# Redesigning an antibody against an ArsR family regulator

The target is an ArsR family transcriptional regulator from Thermoprotei: MSVLLTSRGRYKILKVIYDYGEVNISRIARETGLNYSYVRKYLNELKSAGIVNERIFGRAKMYSINYTSSKALLVRDLLKVLDEVES

The starting antibody Fv, with VH and VL each numbered sequentially: VH: EVQLQQSGAELVKPGASVKLSCTASGFTLTISLLHWVKQRPEKGLEWIGRINLYNDDTKYDPKFQDKATITADTSSNTAYLQLSSLTSEDTAVYYCAGTEPETMHYWGQGTTLTVSS VL: DIQMTQSPASLSASVGETVTITCRASGNIYGYLAWYQQKQGKSPQLLVYNANTLADGVPSRFSGSGSGTQYSLKINSLQPEDFGSYYCQHNSPSSVTFGGGTKLEIK

In silico complex, binder last:
């Protein structure tokens, strides 16, 4: 089992990034209903694992899936399959 | 600088299908979402749907789910809007628009579609 | 889904006047609202994002404000090039909603 999908909260964070394309941490926390500190911690883990990219746009840190990473491509494919099943 | 170039005007008959294109060019490929927007004369802007150019995920306004199909070819940075079972209600200008990061900062020039017998 | 109600639908004003266009959301949108200008025969152009941030190159006579469900675009000292249509917009993970538009015409 991938560490990326070990909980519903972690899945929700990845799903929001996947759906928005690129999104800041405050909006991730609002859309997921998760605690800001939890979201921040997990985004740091994802960035360290090369799964997400972080960049600065204006004064905000923006997050997107790192499609150059093989781990991120596996996450993308899983999220795509789950999205299709749930629709 | 990012530019969105749309395909040329179309004149088609009712009942037919049409496929419109929108090609992104420029230095940065920060556009992850590409949107399609309809504008009829004397009507406002209507969102049709969007595609994520990196993962092919699509979302549609419910009004257009049975009318529109959005696809993309990432190798050419091109998105497509296919409209089926055309009627006079489909006569409009169609825009593509790209986000950076969350707003439609880049707009194509528009493609005029005329559905006429 | 969030619905956007934009008013007025049309507005006549003279050069030099100050006008205000409003958008009301059916639920709290937390400032995630943009304003676009569309001149006749042209593509829309971004004016304001995140409710109150001017896009690059937009004159300071434009300003956005609001929170919760109520948002406004103000244009101080109208210039001839400001006449056209204006749209507000909100987006969510699954959808985008435009306001109905405001046509700003010379009185």
């Amino acid at each position: 089992m991938s560490v990326l999908l070990t909980s519903r909260g972690r899945y929700k964070i990845l799903k929001v990034i996947y759906d928005y394309g690129e999104v800041n941490i405050s909006r991730i926390a609002r859309e997921t209903g998760l605690n800001y500190s939890y979201v921040r911690k997990y985004l740091n883990e994802l960035k360290s694992a090369g799964i997400v990219n972080e960049r600065i746009f204006g004064r905000a840190k923006m997050y997107s899936i790192n499609y150059t990473s093989s781990k991120a491509l596996l996450v993308r494919d899983l999220l795509k399959v789950l999205d299709e099943v749930e629709s | 600088e990012v530019q969105l170039q749309q395909s040329g005007a179309e004149l088609v008959k009712p009942g037919a299908s049409v496929k419109l294109s929108c090609t992104a060019s420029g230095f940065t490929l920060t556009i992850s979402l590409l949107h399609w927007v309809k504008q009829r004369p004397e009507k406002g802007l209507e969102w049709i749907g969007r595609i994520n150019l990196y993962n092919d995920d699509t979302k549609y306004d419910p009004k257009f789910q049975d009318k529109a199909t959005i696809t993309a070819d990432t190798s050419s940075n091109t998105a497509y809007l296919q409209l089926s079972s055309l009627t006079s209600e489909d006569t409009a200008v169609y825009y593509c628009a790209g986000t950076e990061p969350e707003t439609m900062h880049y707009w194509g020039q528009g493609t005029t579609l005329t559905v006429s017998s | 889904d969030i619905q956007m109600t934009q008013s007025p639908a049309s507005l006549s004003a003279s050069v030099g006047e100050t006008v205000t266009i409003t958008c009301r959301a059916s639920g709290n949108i937390y400032g995630y609202l943009a304003w676009y200008q569309q001149k006749q025969g042209k593509s829309p152009q971004l004016l304001v994002y995140n409710a109150n941030t001017l896009a690059d190159g937009v004159p300071s006579r434009f300003s956005g404000s609001g929170s919760g469900t109520q948002y406004s675009l103000k244009i101080n000292s109208l210039q001839p090039e400001d006449f056209g249509s204006y749209y507000c917009q909100h987006n969510s993970p699954s959808s985008v909603t435009f306001g109905g538009g405001t046509k700003l015409e010379i009185k």

Nothing here is measured: every structure and every effect on binding is a model's prediction.

## Trial 1: VH R to P at position 50, Y to F at 54, P to Q at 101; VL Y to H at 30

VH R50 hydrogen-bonds to the target's D19 backbone, Y54 lies against target Y67, and P101 against target E22, F57 and M62. VL Y30 touches target R30.

Predicted affinity falls sharply, and no reliable pose emerges. Proline cannot donate arginine's hydrogen bond, though any of the four could contribute.

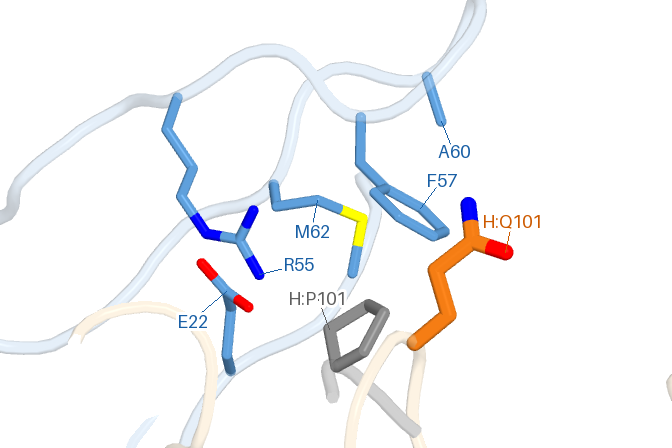
VH P to Q at position 101 near target E22, F57 and M62, with old side chains gray, new orange and target residues blue. These views use one predicted model apiece and draw its polar contacts as dashes; a bond that most other predictions lack is treated as absent in the text.

## Trial 2: VH I to S at position 31, N to Q at 52, P to F at 101

VH I31 has no stable contact, N52 grazes target Y18, G21 and Y67, and P101 rests on target E22, F57 and M62.

The set is predicted to be neutral, so the baseline stays. VH Q52 bonds to the target's Y18 backbone and F101 meets target F57, A60 and M62. Losing the salt bridge from VH K59 to target D19 may offset these gains.

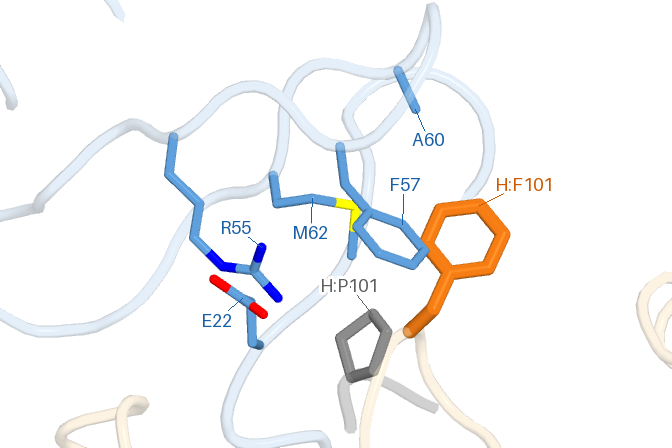
VH P to F at position 101 near target F57, A60 and M62.

## Trial 3: VH S to A at position 32, D to E at 57; VL N to F at 91, P to F at 93

VH S32 skims target Y20 to E22, and D57 touches target Y18. VL N91 makes a backbone hydrogen bond with target R27, and P93 contacts target Y20 and E31.

The variant ranks far lower and has no dependable pose. Two new rings in CDR-L3 may crowd this charged surface.

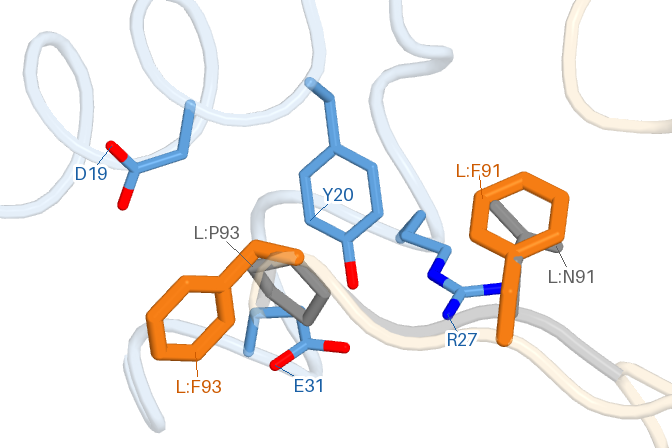
VL N to F at position 91 and P to F at 93 near target Y20, R27 and E31.

## Trial 4: VH T to D at position 30, D to T at 57, P to R at 101; VL S to I at 92

VH T30 brushes target R55, D57 sits near the target's acidic D19 and D83, and P101 covers target E22, F57 and M62. VL S92 grazes target Y20 and R27.

Predicted affinity holds about level, and nothing is kept. VH D30 pairs with target R55 and T57 removes a charge repulsion. However, VH R101 retains only target F57, and VH R50 and N55 lose hydrogen bonds, so the effects plausibly cancel.

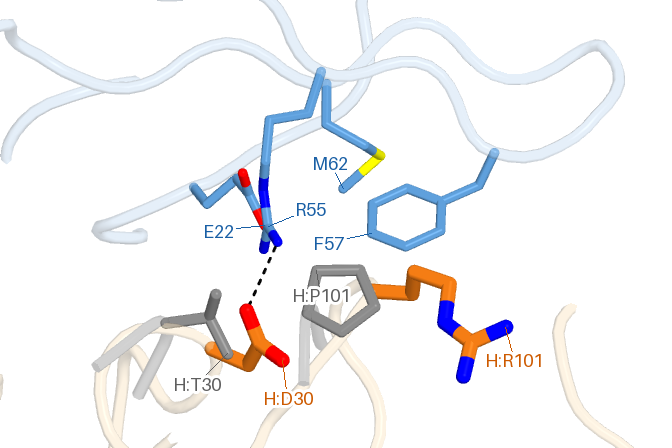
VH T to D at position 30 and P to R at 101 near target R55 and F57.

## Trial 5: VH L to V at position 33, N to W at 55; VL Y to Q at 32, H to E at 90

VH L33 leans on target Y20, while N55 nestles among target Y18, Y67 and R76. VL Y32 lies against target R27, which H90 just reaches.

These substitutions are expected to hurt badly, leaving the pose uncertain. Tryptophan may be too large for its niche, and glutamine gives up an aromatic face.

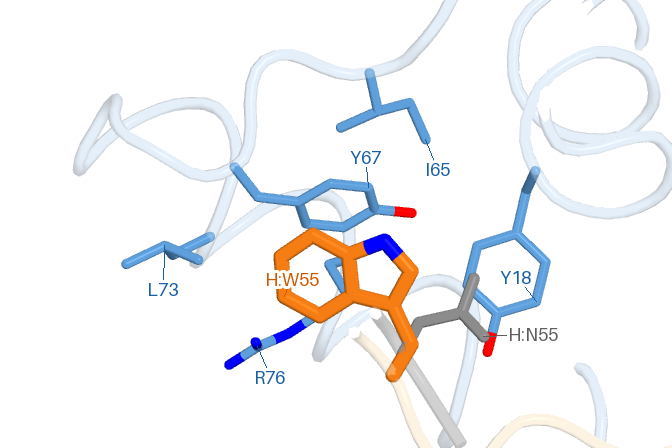
VH N to W at position 55, overlaid on the baseline pose near target Y18, Y67 and R76.

## Trial 6: VH T to R at position 30, Y to F at 54; VL P to R at 93

VH T30 brushes target R55, and Y54 rests on target Y67. VL P93 contacts target Y20 and E31.

The variant is predicted to bind much more tightly and becomes the baseline. VL R93 forms salt bridges with target D19 and E31, lies along target V16 and Y20, and makes a backbone hydrogen bond with Y20, despite the target's positive K15 nearby. VH F54 keeps its predecessor's contact, while VH R30 approaches like-charged target R55. VL R93 is the likeliest cause, since its long, positive side chain can reach both acids, but it is not tested alone.

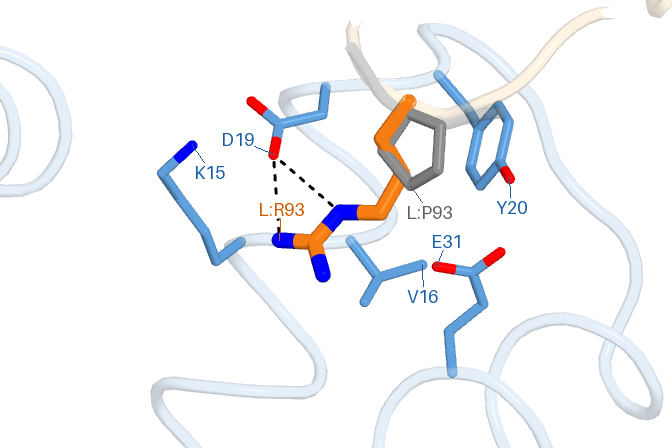
VL P to R at position 93 near target V16, D19, Y20 and E31.

## Trial 7: VH S to H at position 32; VL H to E at 90, N to M at 91, R to W at 93

VH S32 now touches target G21. VL H90 and N91 adjoin target R27, and R93 bridges target D19 and E31.

This design ranks far below the baseline, with no trustworthy pose. Tryptophan cannot form the salt bridges, which probably contributes.

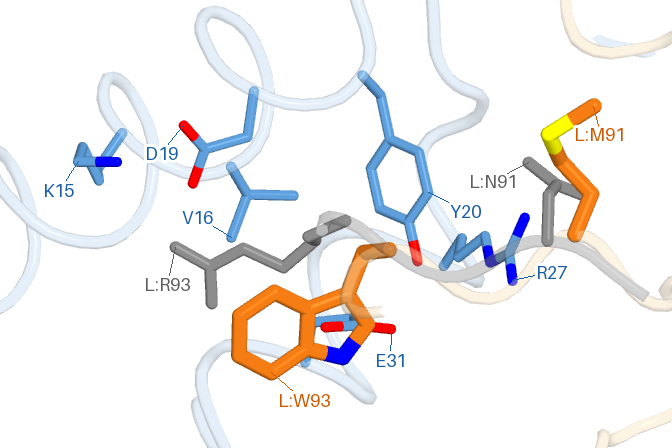
VL N to M at position 91 and R to W at 93, overlaid on the baseline pose near target D19, R27 and E31.

## Trial 8: VH R to T at position 30, S to P at 32; VL R to G at 93

VH R30 is close to target R55, and S32 touches target G21. VL R93 holds target D19 and E31.

Predicted affinity falls steeply. VL G93 only skims target D19 and Y20, VH P32 shifts to target Y67, and VH R50 loses its hydrogen bond. Relieving the repulsion at VH position 30 does not compensate, again suggesting that VL R93 matters.

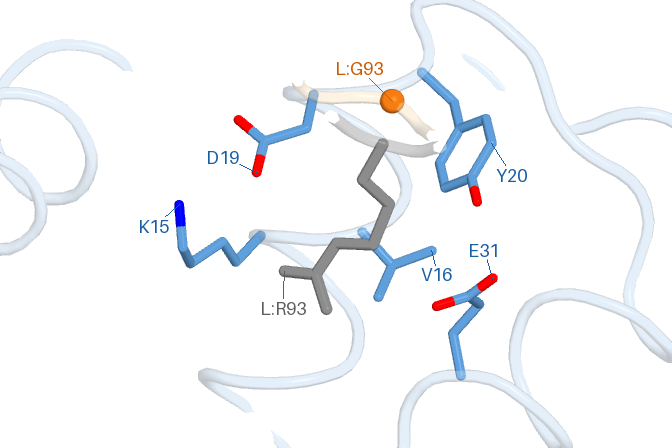
VL R to G at position 93 near target D19, Y20 and E31.

## Trial 9: VH D to Y at position 57; VL Y to H at 32, Y to F at 49, S to L at 92

VH D57 touches target Y18. VL Y32 lies on target R27 and bonds to target R30, framework Y49 meets target F57, and S92 grazes target Y20 and R27.

The combination is predicted to be strongly deleterious, and no clear pose forms. Histidine may be too short to replace tyrosine beside the two arginines.

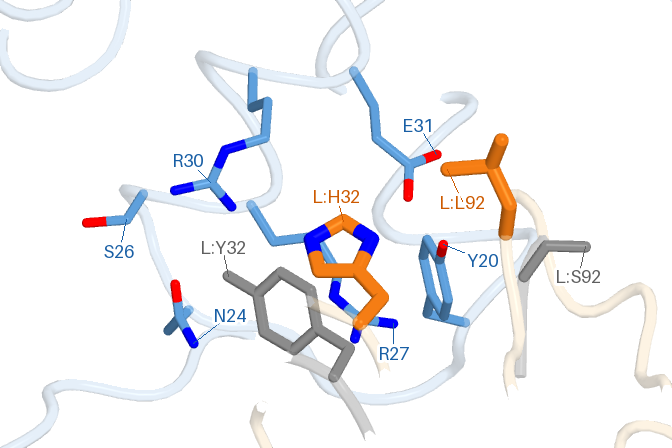
VL Y to H at position 32 and S to L at 92 near target Y20, R27 and R30.

## Trial 10: VH S to G at position 32, D to K at 57, E to T at 100

VH S32 touches target G21, D57 is near target D19 and D83, and E100 forms a salt bridge with target R55.

Much weaker binding is predicted. VH K57 pairs with target D83 and T100 bonds to target E22, but G32 loses contact and the bridge to target R55 disappears. VH R50 and N55 also release target D19 and Y67. One better charge match seems unable to cover these losses.

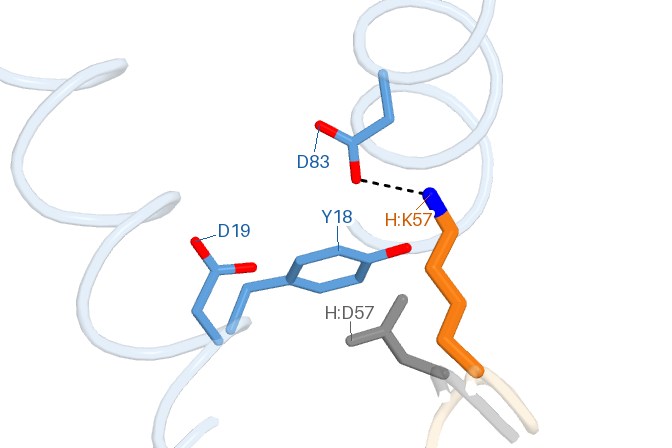
VH D to K at position 57 near target Y18, D19 and D83.

## Trial 11: VH S to P at position 32, K to R at 59; VL Y to E at 30

VH S32 contacts target G21, and K59 sits near the target's positive K15. VL Y30 rests against target R30.

The variant ranks lower, although VH R59 gains a salt bridge to target D19, VL E30 gains one to target R30, and VH P32 adds target E22. The contacts do not explain the drop.

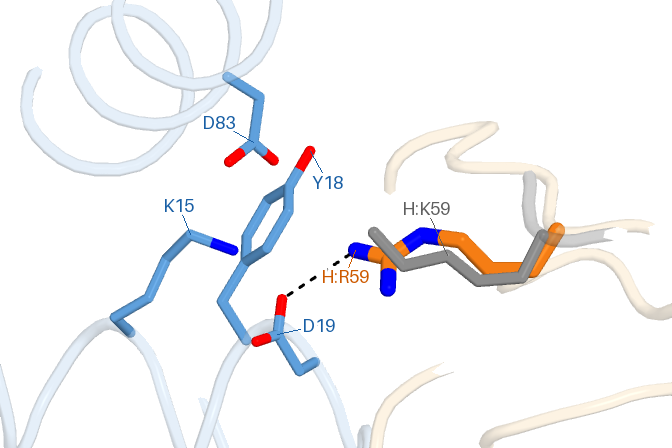
VH K to R at position 59 near target K15 and D19.

## Trial 12: VH L to I at position 33, F to Y at 54; VL Y to D at 49, S to I at 92

VH L33 and F54 lie against target Y20 and Y67, respectively. VL Y49 meets target F57, and S92 grazes target Y20 and R27.

Predicted affinity plunges, and the pose is unresolved. The VH substitutions are conservative, so one suspect is VL D49, which puts a charge beside a hydrophobic ring.

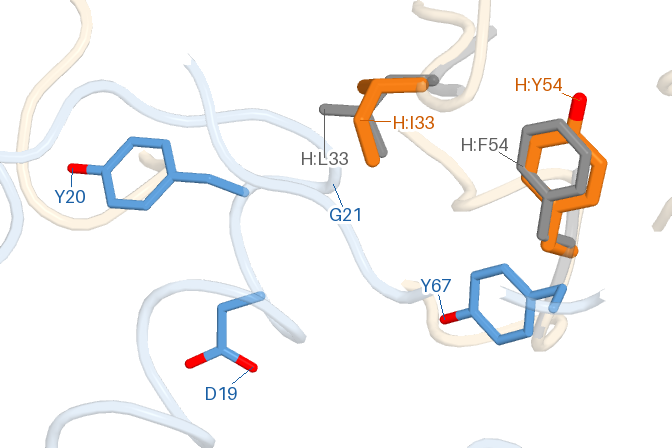
VH L to I at position 33 and F to Y at 54 near target Y20 and Y67.

## Trial 13: VH N to S at position 55, P to F at 101; VL T to Q at 53, S to L at 94

VH N55 bonds to target Y67 and touches target Y18 and R76. VH P101 rests on target E22, F57 and M62. Neither VL residue has a stable contact.

The set is expected to help, and this becomes the baseline. VH S55 hydrogen-bonds to target Y18 and makes a backbone bond with target K80, while VH N52 takes over the bond to target Y67. VH F101 adds target R55 and a backbone bond with target E22. The VL substitutions still make no steady contact. Because F101 also appears in neutral trial 2, the small serine may be the key, or the two may cooperate.

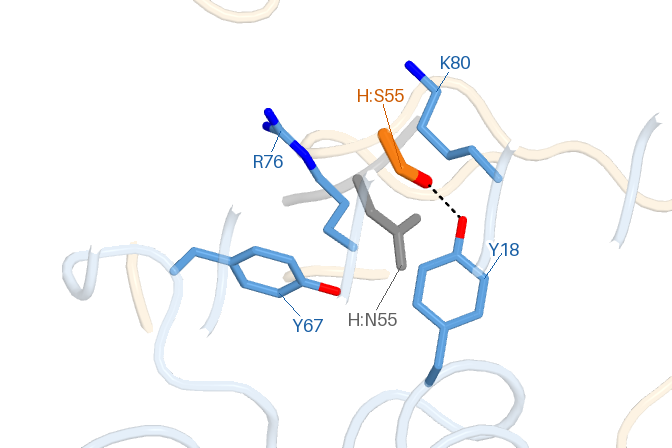
VH N to S at position 55 near target Y18, Y67, R76 and K80.

## Trial 14: VH S to Y at position 32, R to M at 50; VL Y to D at 30, S to M at 92

VH S32 skims target G21 and Y67, and R50 bonds to the target's D19 backbone. VL Y30 touches target R30, and S92 grazes target Y20 and R27.

The design ranks much lower. VH Y32 reaches target S64 and VL D30 keeps contact with target R30, but VH M50 loses its partner and VH N52 releases target Y67. The bulky tyrosine may displace neighboring contacts.

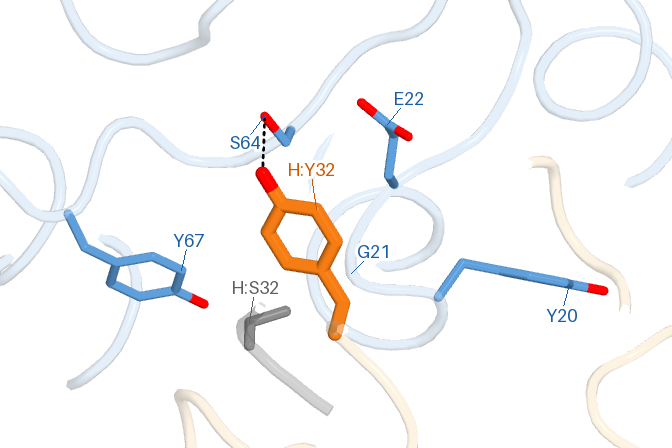
VH S to Y at position 32 near target G21, E22 and S64.

## Trial 15: VL Y to R at position 32, N to S at 91, S to I at 92

All three adjoin target R27: VL Y32 lies against it, N91 makes a backbone hydrogen bond, and S92 grazes it.

Far weaker binding is predicted, with no settled pose. The new arginine may repel target R27 and R30.

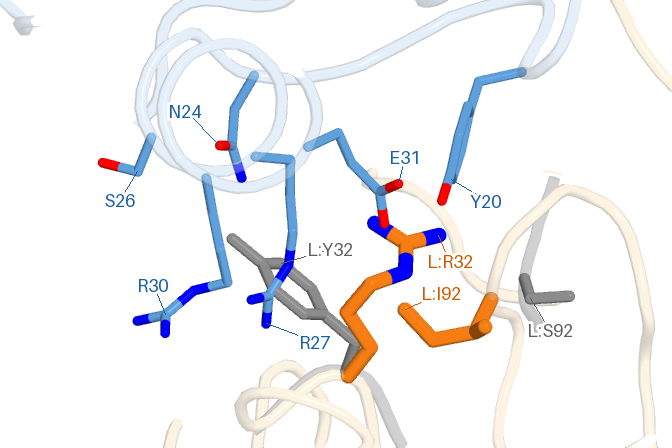
VL Y to R at position 32 and S to I at 92 near target Y20, R27 and R30.

## What this target wants

The best design comes from trial 13, carries the substitutions of trial 6 as well, and ranks far above the start: VH: EVQLQQSGAELVKPGASVKLSCTASGFTLRISLLHWVKQRPEKGLEWIGRINLFSDDTKYDPKFQDKATITADTSSNTAYLQLSSLTSEDTAVYYCAGTEFETMHYWGQGTTLTVSS VL: DIQMTQSPASLSASVGETVTITCRASGNIYGYLAWYQQKQGKSPQLLVYNANQLADGVPSRFSGSGSGTQYSLKINSLQPEDFGSYYCQHNSRLSVTFGGGTKLEIK

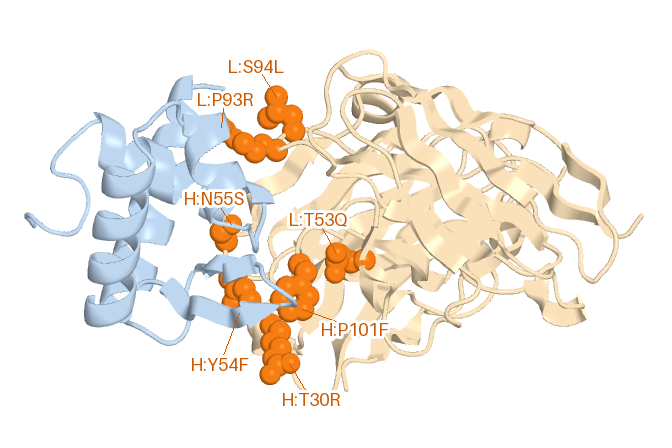
The final complex, with the target pale blue, the antibody pale orange and substituted side chains as orange spheres.

The predictions favor a long, positive side chain at VL position 93, spanning target D19 and E31. In VH, they favor a small polar residue at 55 beside target Y18 and K80, and aromatic rings at 54 and 101 against target Y67 and the F57 and M62 patch. Each preference is inferred from combined substitutions.

They also favor keeping VL Y32 and N91 at target R27, VL Y49 at target F57, VH L33 at target Y20 and VH R50 at target D19. The acidic VH E100 and E102 complement target R55 and R27.

Avoid replacing VH S32, since every variant that does so ranks lower, and be wary of bulk at VH 55 or VL 91. New salt bridges are no guarantee either: several variants gain them without any rise in predicted affinity.